A binder at this site has to cover exposed aliphatic and aromatic side chains, many of them on loops, while accommodating the charged and polar groups scattered among them. The target was a C-type lectin domain-containing protein from Cellia, and the starting design was a 66-residue minibinder.

Target sequence: MILQRTLASSLIGLLCMLSLATASPAATSGAKSEYGEPADSDVKNFPVNALPPVTYSAKNFTFYDEPITFFEAWDKCRKLGKRLASIENYQENLAFREAMLPFVGFESSYWIAATNLGAKADEVTKYYWITNDRPVGYLSGFENWILGVAPDAADQCVAAYLGSAVWIYGPCETSFSGYACEESQDV

Starting binder: MRRRGRPLTEGEVERALRNIERRYREGKLTEDALEAKEEMSERYLAGELSENEREQYEEVMDFFLQ

In silico complex, binder last:
Amino acid sequence: MILQRTLASSLIGLLCMLSLATASPAATSGAKSEYGEPADSDVKNFPVNALPPVTYSAKNFTFYDEPITFFEAWDKCRKLGKRLASIENYQENLAFREAMLPFVGFESSYWIAATNLGAKADEVTKYYWITNDRPVGYLSGFENWILGVAPDAADQCVAAYLGSAVWIYGPCETSFSGYACEESQDV
Amino acid sequence: MRRRGRPLTEGEVERALRNIERRYREGKLTEDALEAKEEMSERYLAGELSENEREQYEEVMDFFLQ
Repeated sequence: MILQRTLASSLIGLLCMLSLATASPAATSGAKSEYGEPADSDVKNFPVNALPPVTYSAKNFTFYDEPITFFEAWDKCRKLGKRLASIENYQENLAFREAMLPFVGFESSYWIAATNLGAKADEVTKYYWITNDRPVGYLSGFENWILGVAPDAADQCVAAYLGSAVWIYGPCETSFSGYACEESQDV
Repeated sequence: MRRRGRPLTEGEVERALRNIERRYREGKLTEDALEAKEEMSERYLAGELSENEREQYEEVMDFFLQ
């Protein structure tokens, strides 16, 4: 149902996704000192003409159906030799959505690595990825909040809502439906 | 602010969804956010959300009713 709606409504979205998805240069190999001009049309929309591009390693996302807290999820990913998932750009969100599809169902929320824990009272909208300490939206500007803005509430942790991958939030001790881990592909 | 626990009416849900669609057209919401709220609204009106999901949904929709 969600897949059909996504496909049916995405004639325009498919073109947008194709434009964004075809931004697939080998530059994703993680060498930030490299300048290459990938021949993909989507790369023209990145700040390639301003500053050295930031490249991210390719990621694999895995999902686990185990109702636990954010802190337990963070620890579980580490014990599996992985990291709690961070979604740092649009391409990673596409990969996250694809990996999530087998888990689409009712009442499913999966922890990801974003939180505002430790934020001062006047900085509670400053979320970061606990697994790498980068601000949410760093360089890419990618954010996927259900409100369209970072939630203005103290001590929040973030989960992906299944079916769309939008980011929801709640107290870090909430037991959500599961969690998502990431691992880098070695090059 | 709406007192906690009072259900949203169908009219309030529909008004919030119109506001959400407008913000999406203005580029202020992702497609993921629009799709989720439409799906959650269908489940809400059908009584299919868990208690925690219902409370979070109502807080989210209250944001868009302001």

None of these binders was made or assayed, so every structure and outcome here is a computed prediction. Each mutant was compared with its parent, meaning the best design up to that point.

For the binder carrying Thr30→Ser, predicted association with the target was disfavored relative to the parent. This loop threonine had hydrogen-bonded to target Asn144 and rested against it, whereas serine hardly reached it. The binder shifted, and its Asp32 lost contacts with target Asn93, Asn144 and Ser164. The threonine methyl may have helped hold this polar cluster together.

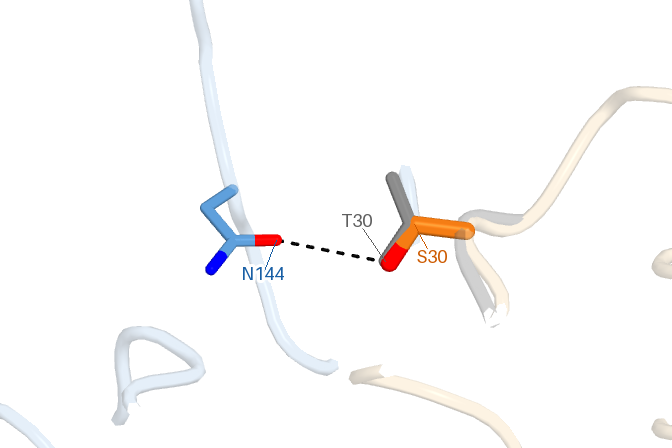
Thr30→Ser beside target Asn144, with the old binder overlaid on the new pose, the old side chain in gray, the new one in orange and the target in blue. In every panel, a dashed line is a polar contact in that particular model; the text counts only contacts that most of the models share.

Following Met40→Phe, the modelled complex was much less stable. Both side chains lay against target Tyr161 from helix 2, so the contacts did not explain the drop. Possibly a rigid ring fitted less well than flexible methionine.

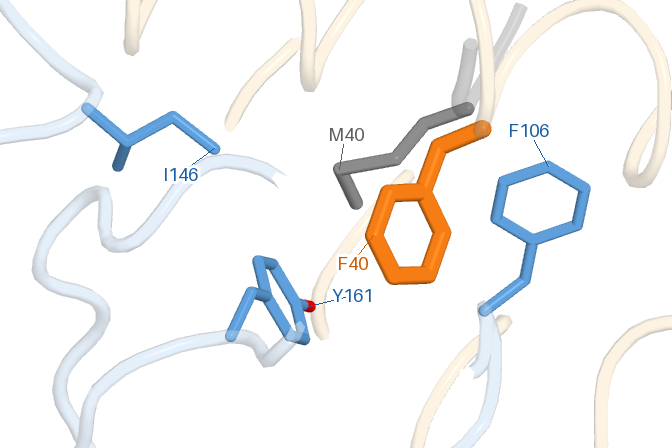
Met40→Phe with target Phe106, Ile146 and Tyr161.

Phe64→Tyr appeared to leave predicted affinity far lower. The helix 3 phenylalanine had leaned on target Leu147, and the mutant could not be placed reliably on the target. The added hydroxyl may have been poorly tolerated at this nonpolar contact.

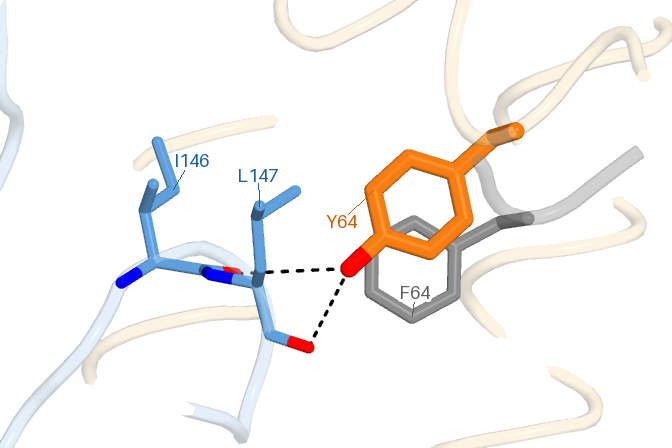
Phe64→Tyr with target Ile146 and Leu147.

With Ala36→Leu, computed association was less favorable than for the parent. Alanine in helix 2 had sat against target Tyr161 and Val166, and leucine also reached Ile146 and Ser164. However, the binder moved, separating its Met40 from target Tyr161 and costing its Asp32 contacts with Ser164 and Val166. A small side chain probably let the helix sit closer.

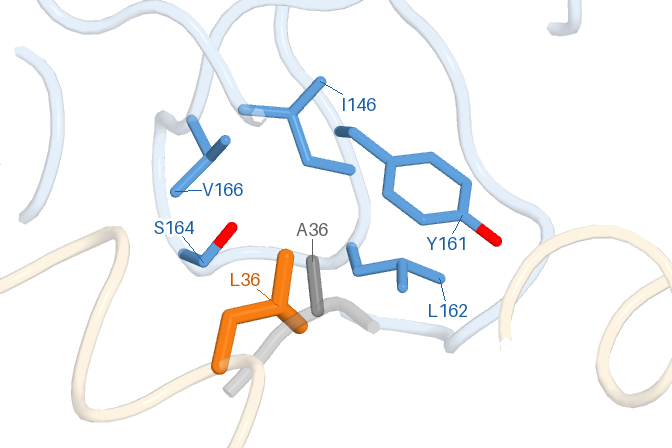
Ala36→Leu among target Ile146, Tyr161, Ser164 and Val166.

After Arg43→Glu, the complex was predicted to be far less stable. The helix 2 arginine had hydrogen-bonded to target Tyr161, and no dependable binding mode emerged with glutamate. A shorter, negative side chain might have lost that bond and been repelled by target Glu107.

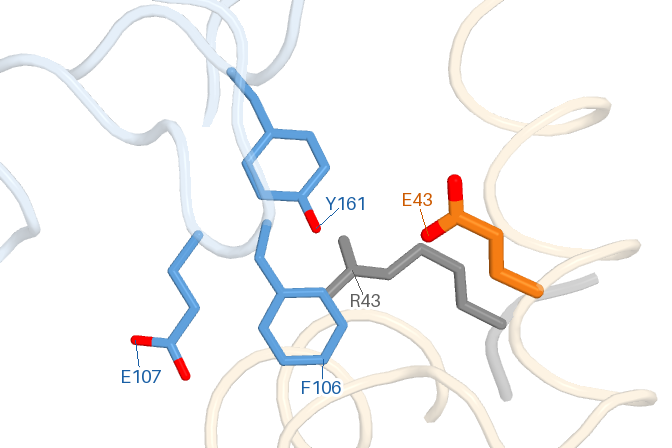
Arg43→Glu with target Phe106, Glu107 and Tyr161.

Phe64→Leu seemed to lower the expected affinity sharply. The parent's ring had contacted target Leu147, but with leucine the binder's placement was uncertain. Together with the tyrosine result, this suggested that the position needed both the shape and the nonpolar character of phenylalanine.

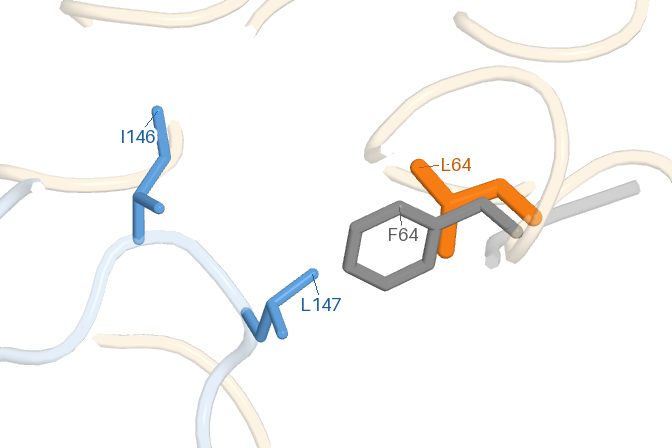
Phe64→Leu with target Ile146 and Leu147.

For the Lys37→Leu mutant, predicted association was favored over the parent. The helix 2 lysine had lain against target Ile146 and hydrogen-bonded to its backbone. Leucine kept only the packing, which suggests that the bond had not repaid the cost of partly burying a charge beside a hydrophobic residue. This mutant became the parent.

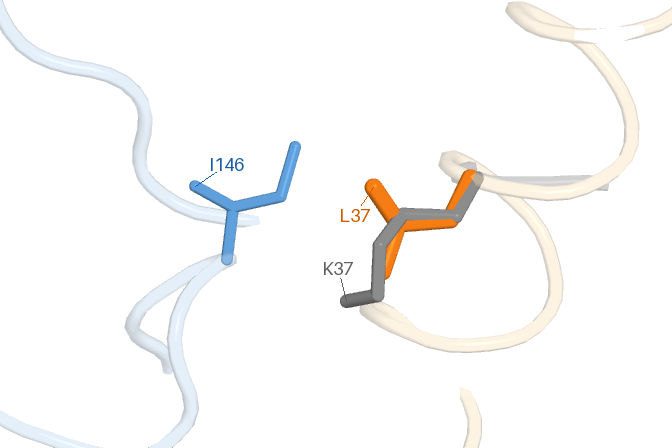
Lys37→Leu beside target Ile146.

Following Val60→Leu, the computed complex was less stable. Valine in helix 3 had touched target Ile146 and Leu147, while leucine exchanged Leu147 for Tyr169. The binder shifted, bringing its Leu29 onto target Leu147. The longer side chain may have disturbed the seating of the helix, and valine stayed.

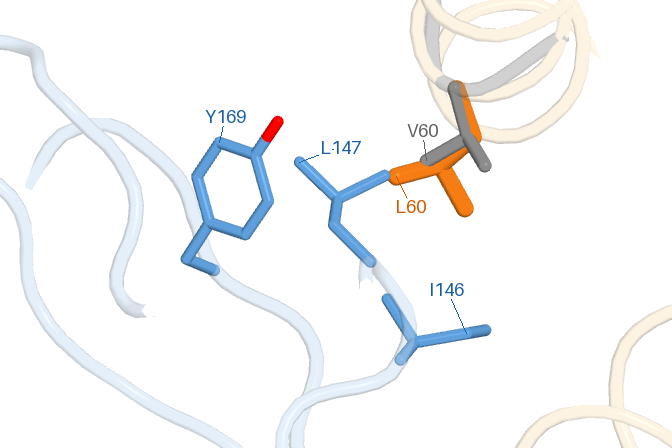
Val60→Leu with target Ile146, Leu147 and Tyr169, the old binder overlaid on the new pose.

Phe63→Arg apparently left predicted affinity about where it was. Both residues met target Leu147 from helix 3. As the binder repositioned, its Leu29 reached target Leu147 and its Asn52 reached Thr174 and Ser175, while its Thr30 and Asp32 lost hydrogen bonds. Gains and losses plausibly cancelled, and the change was not kept.

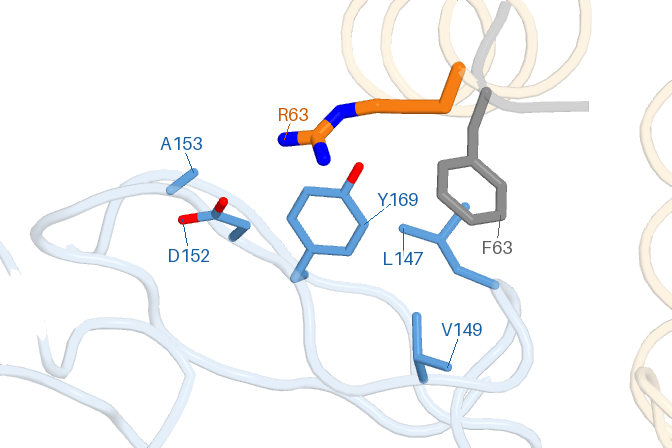
Phe63→Arg with target Leu147, Val149, Asp152 and Tyr169.

For the binder carrying Glu53→Ile, modelled association was more favorable than for the parent. The helix 3 glutamate had only grazed target Glu107 and Ser108, whereas isoleucine settled against Glu107. Binder Ser50 gained a backbone hydrogen bond to that residue, and binder Arg43 traded its bond to target Tyr161 for packing against Phe106. Removing a negative charge beside another likely allowed the closer approach. This became the new parent.

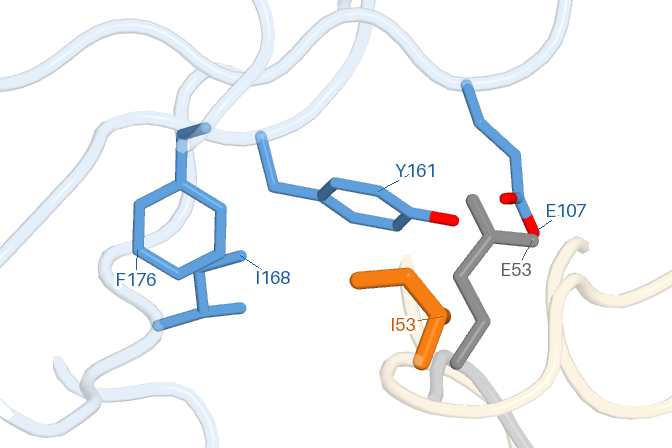
Glu53→Ile with target Glu107, Tyr161, Ile168 and Phe176, the old binder overlaid on the new pose.

After Ser50→Asn, the predicted complex was about equally stable. The loop serine had hydrogen-bonded to target Glu107 through both backbone and side chain. Asparagine lost the backbone bond but added packing, apparently an even trade, so serine remained.

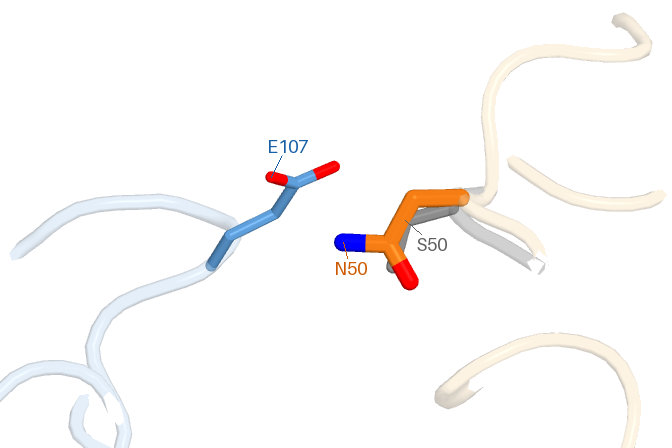
Ser50→Asn beside target Glu107, the old binder overlaid on the new pose.

Leu37→Ala/Gln56→Asp/Phe64→Asp appeared to leave computed affinity far lower. In the parent, these residues had respectively contacted target Ile146, the backbone of Tyr169, and Leu147. The mutant had no trustworthy docked arrangement. Stripping hydrophobic surface while adding charge was a likely cause, though no single change could be blamed.

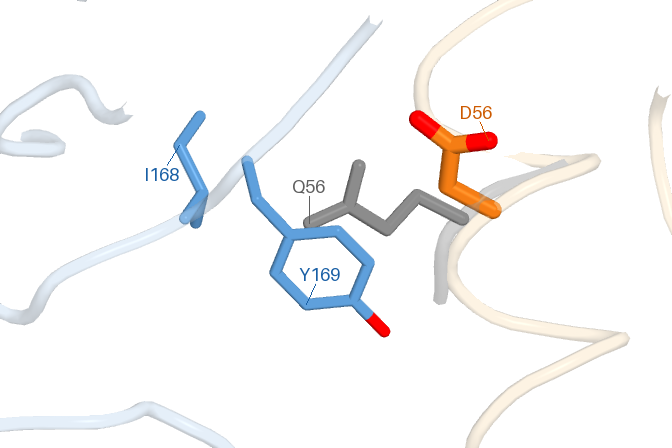
Gln56→Asp with target Ile168 and Tyr169, the mutant overlaid on the parent's pose.

With Asp32→Asn, association was predicted to be disfavored relative to the parent. The helix 2 aspartate had formed a salt bridge with target Arg97 and hydrogen bonds with Asn93 and Asn144. Asparagine retained only the packing against target Ser164 and Val166. Since the two side chains are similar in size, the charge was probably what mattered.

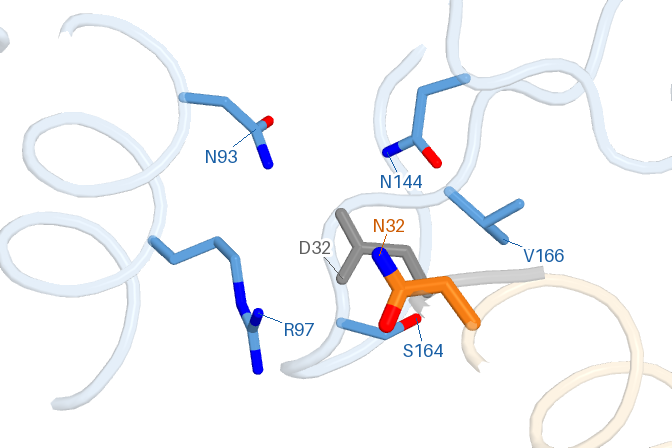
Asp32→Asn among target Asn93, Arg97, Asn144, Ser164 and Val166.

Following Glu48→Arg, the modelled complex was about as stable as before. The loop glutamate had just brushed target Phe106 and Glu107, and arginine made fuller contact with Phe106. That contact may have been too peripheral to matter, and the parent stood.

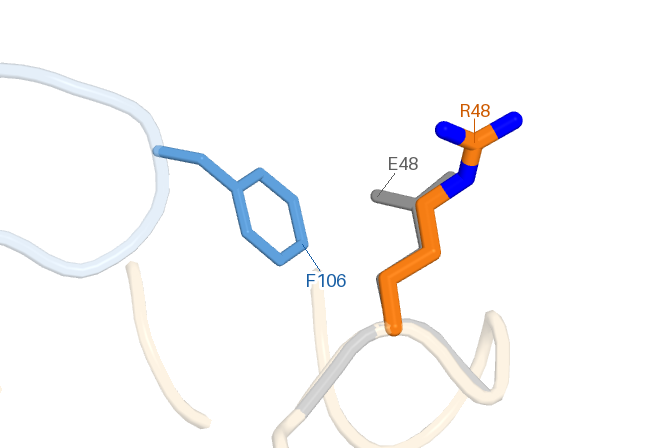
Glu48→Arg beside target Phe106, the old binder overlaid on the new pose.

Thr30→Ser/Asn52→Val/Gln56→Val seemed to raise the predicted affinity. In helix 3, Asn52 had lacked a steady partner and Gln56 had hydrogen-bonded to the backbone of target Tyr169. Both valines now lay against target Phe176, with Val56 also meeting Ile168. Binder Leu29, Ile53 and Val60 gained contacts with target Leu147, Phe176 and Tyr169, respectively.

Ser30 again scarcely reached target Asn144, and binder Asp32 lost its hydrogen bonds to Asn93 and Asn144. Because the serine change had been unfavorable alone in an earlier parent, the new hydrophobic patch plausibly outweighed a polar loss, although neither valine was tried separately. All three changes were carried forward.

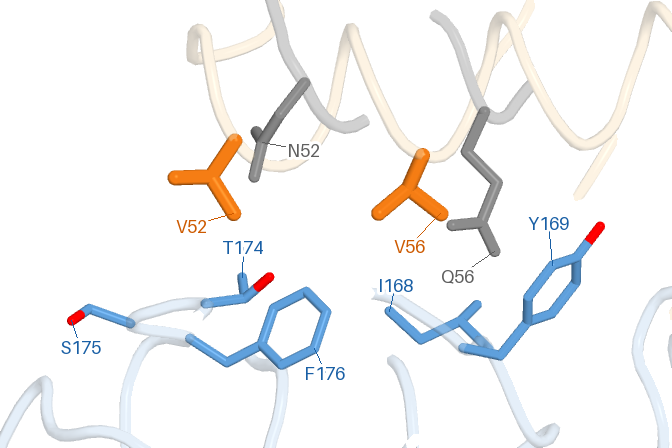
Asn52→Val and Gln56→Val with target Ile168, Tyr169 and Phe176.

For the binder carrying Glu39→Leu/Met40→Arg/Phe63→Met, computed association was strongly disfavored relative to the parent. Glu39 in helix 2 had only skimmed target Leu162, while Met40 had covered target Tyr161 and Phe63 had met Leu147 and Val149. The mutant could not be positioned with confidence. Losing methionine may again have hurt, but the effects could not be separated, and none of these changes was kept.

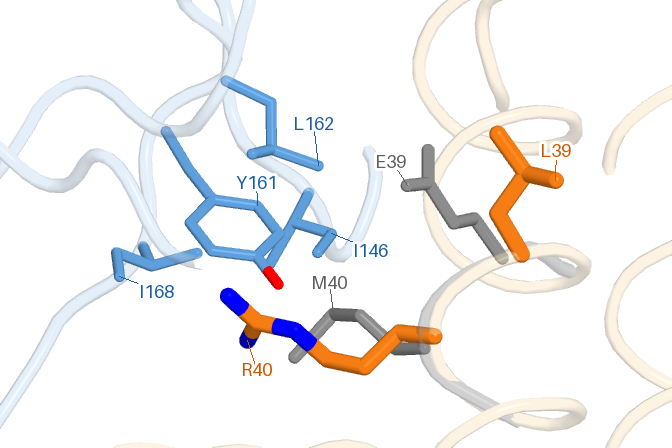
Glu39→Leu and Met40→Arg with target Ile146, Tyr161, Leu162 and Ile168, the mutant overlaid on the parent's pose.

The best design overall carried Thr30→Ser/Lys37→Leu/Asn52→Val/Glu53→Ile/Gln56→Val. It was predicted to bind far better than the starting design, and its interface was modelled with confidence.

Final binder: MRRRGRPLTEGEVERALRNIERRYREGKLSEDALEALEEMSERYLAGELSEVIREVYEEVMDFFLQ

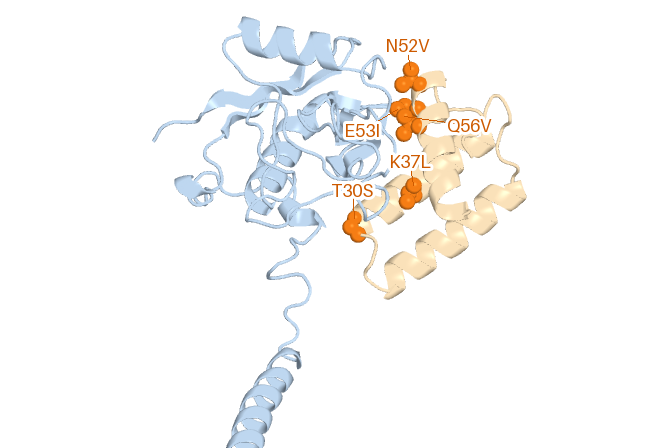
The whole final complex, with the target in pale blue, the binder in pale orange and the side chains that differ from the start as orange spheres.

Overall, the predictions favored closely fitted hydrophobic side chains over two target patches. Around target Ile146 and Leu147, these were binder Leu29, Ala33, Leu37, Val60 and especially Phe64, with position 63 accepting either phenylalanine or arginine. Around target Ile168 and Phe176, they were the branched aliphatic residues at binder positions 52, 53 and 56. Near target Tyr161, the models preferred a small residue at binder position 36, methionine at 40 and arginine at 43. The favored polar partners were an aspartate at 32 for target Arg97 and a hydrogen-bond donor at 50 for target Glu107. The predictions argued against acidic residues at binder positions 43 and 53, extra bulk at 36, 40 or 60, neutralizing Asp32, and replacing Phe64 even conservatively.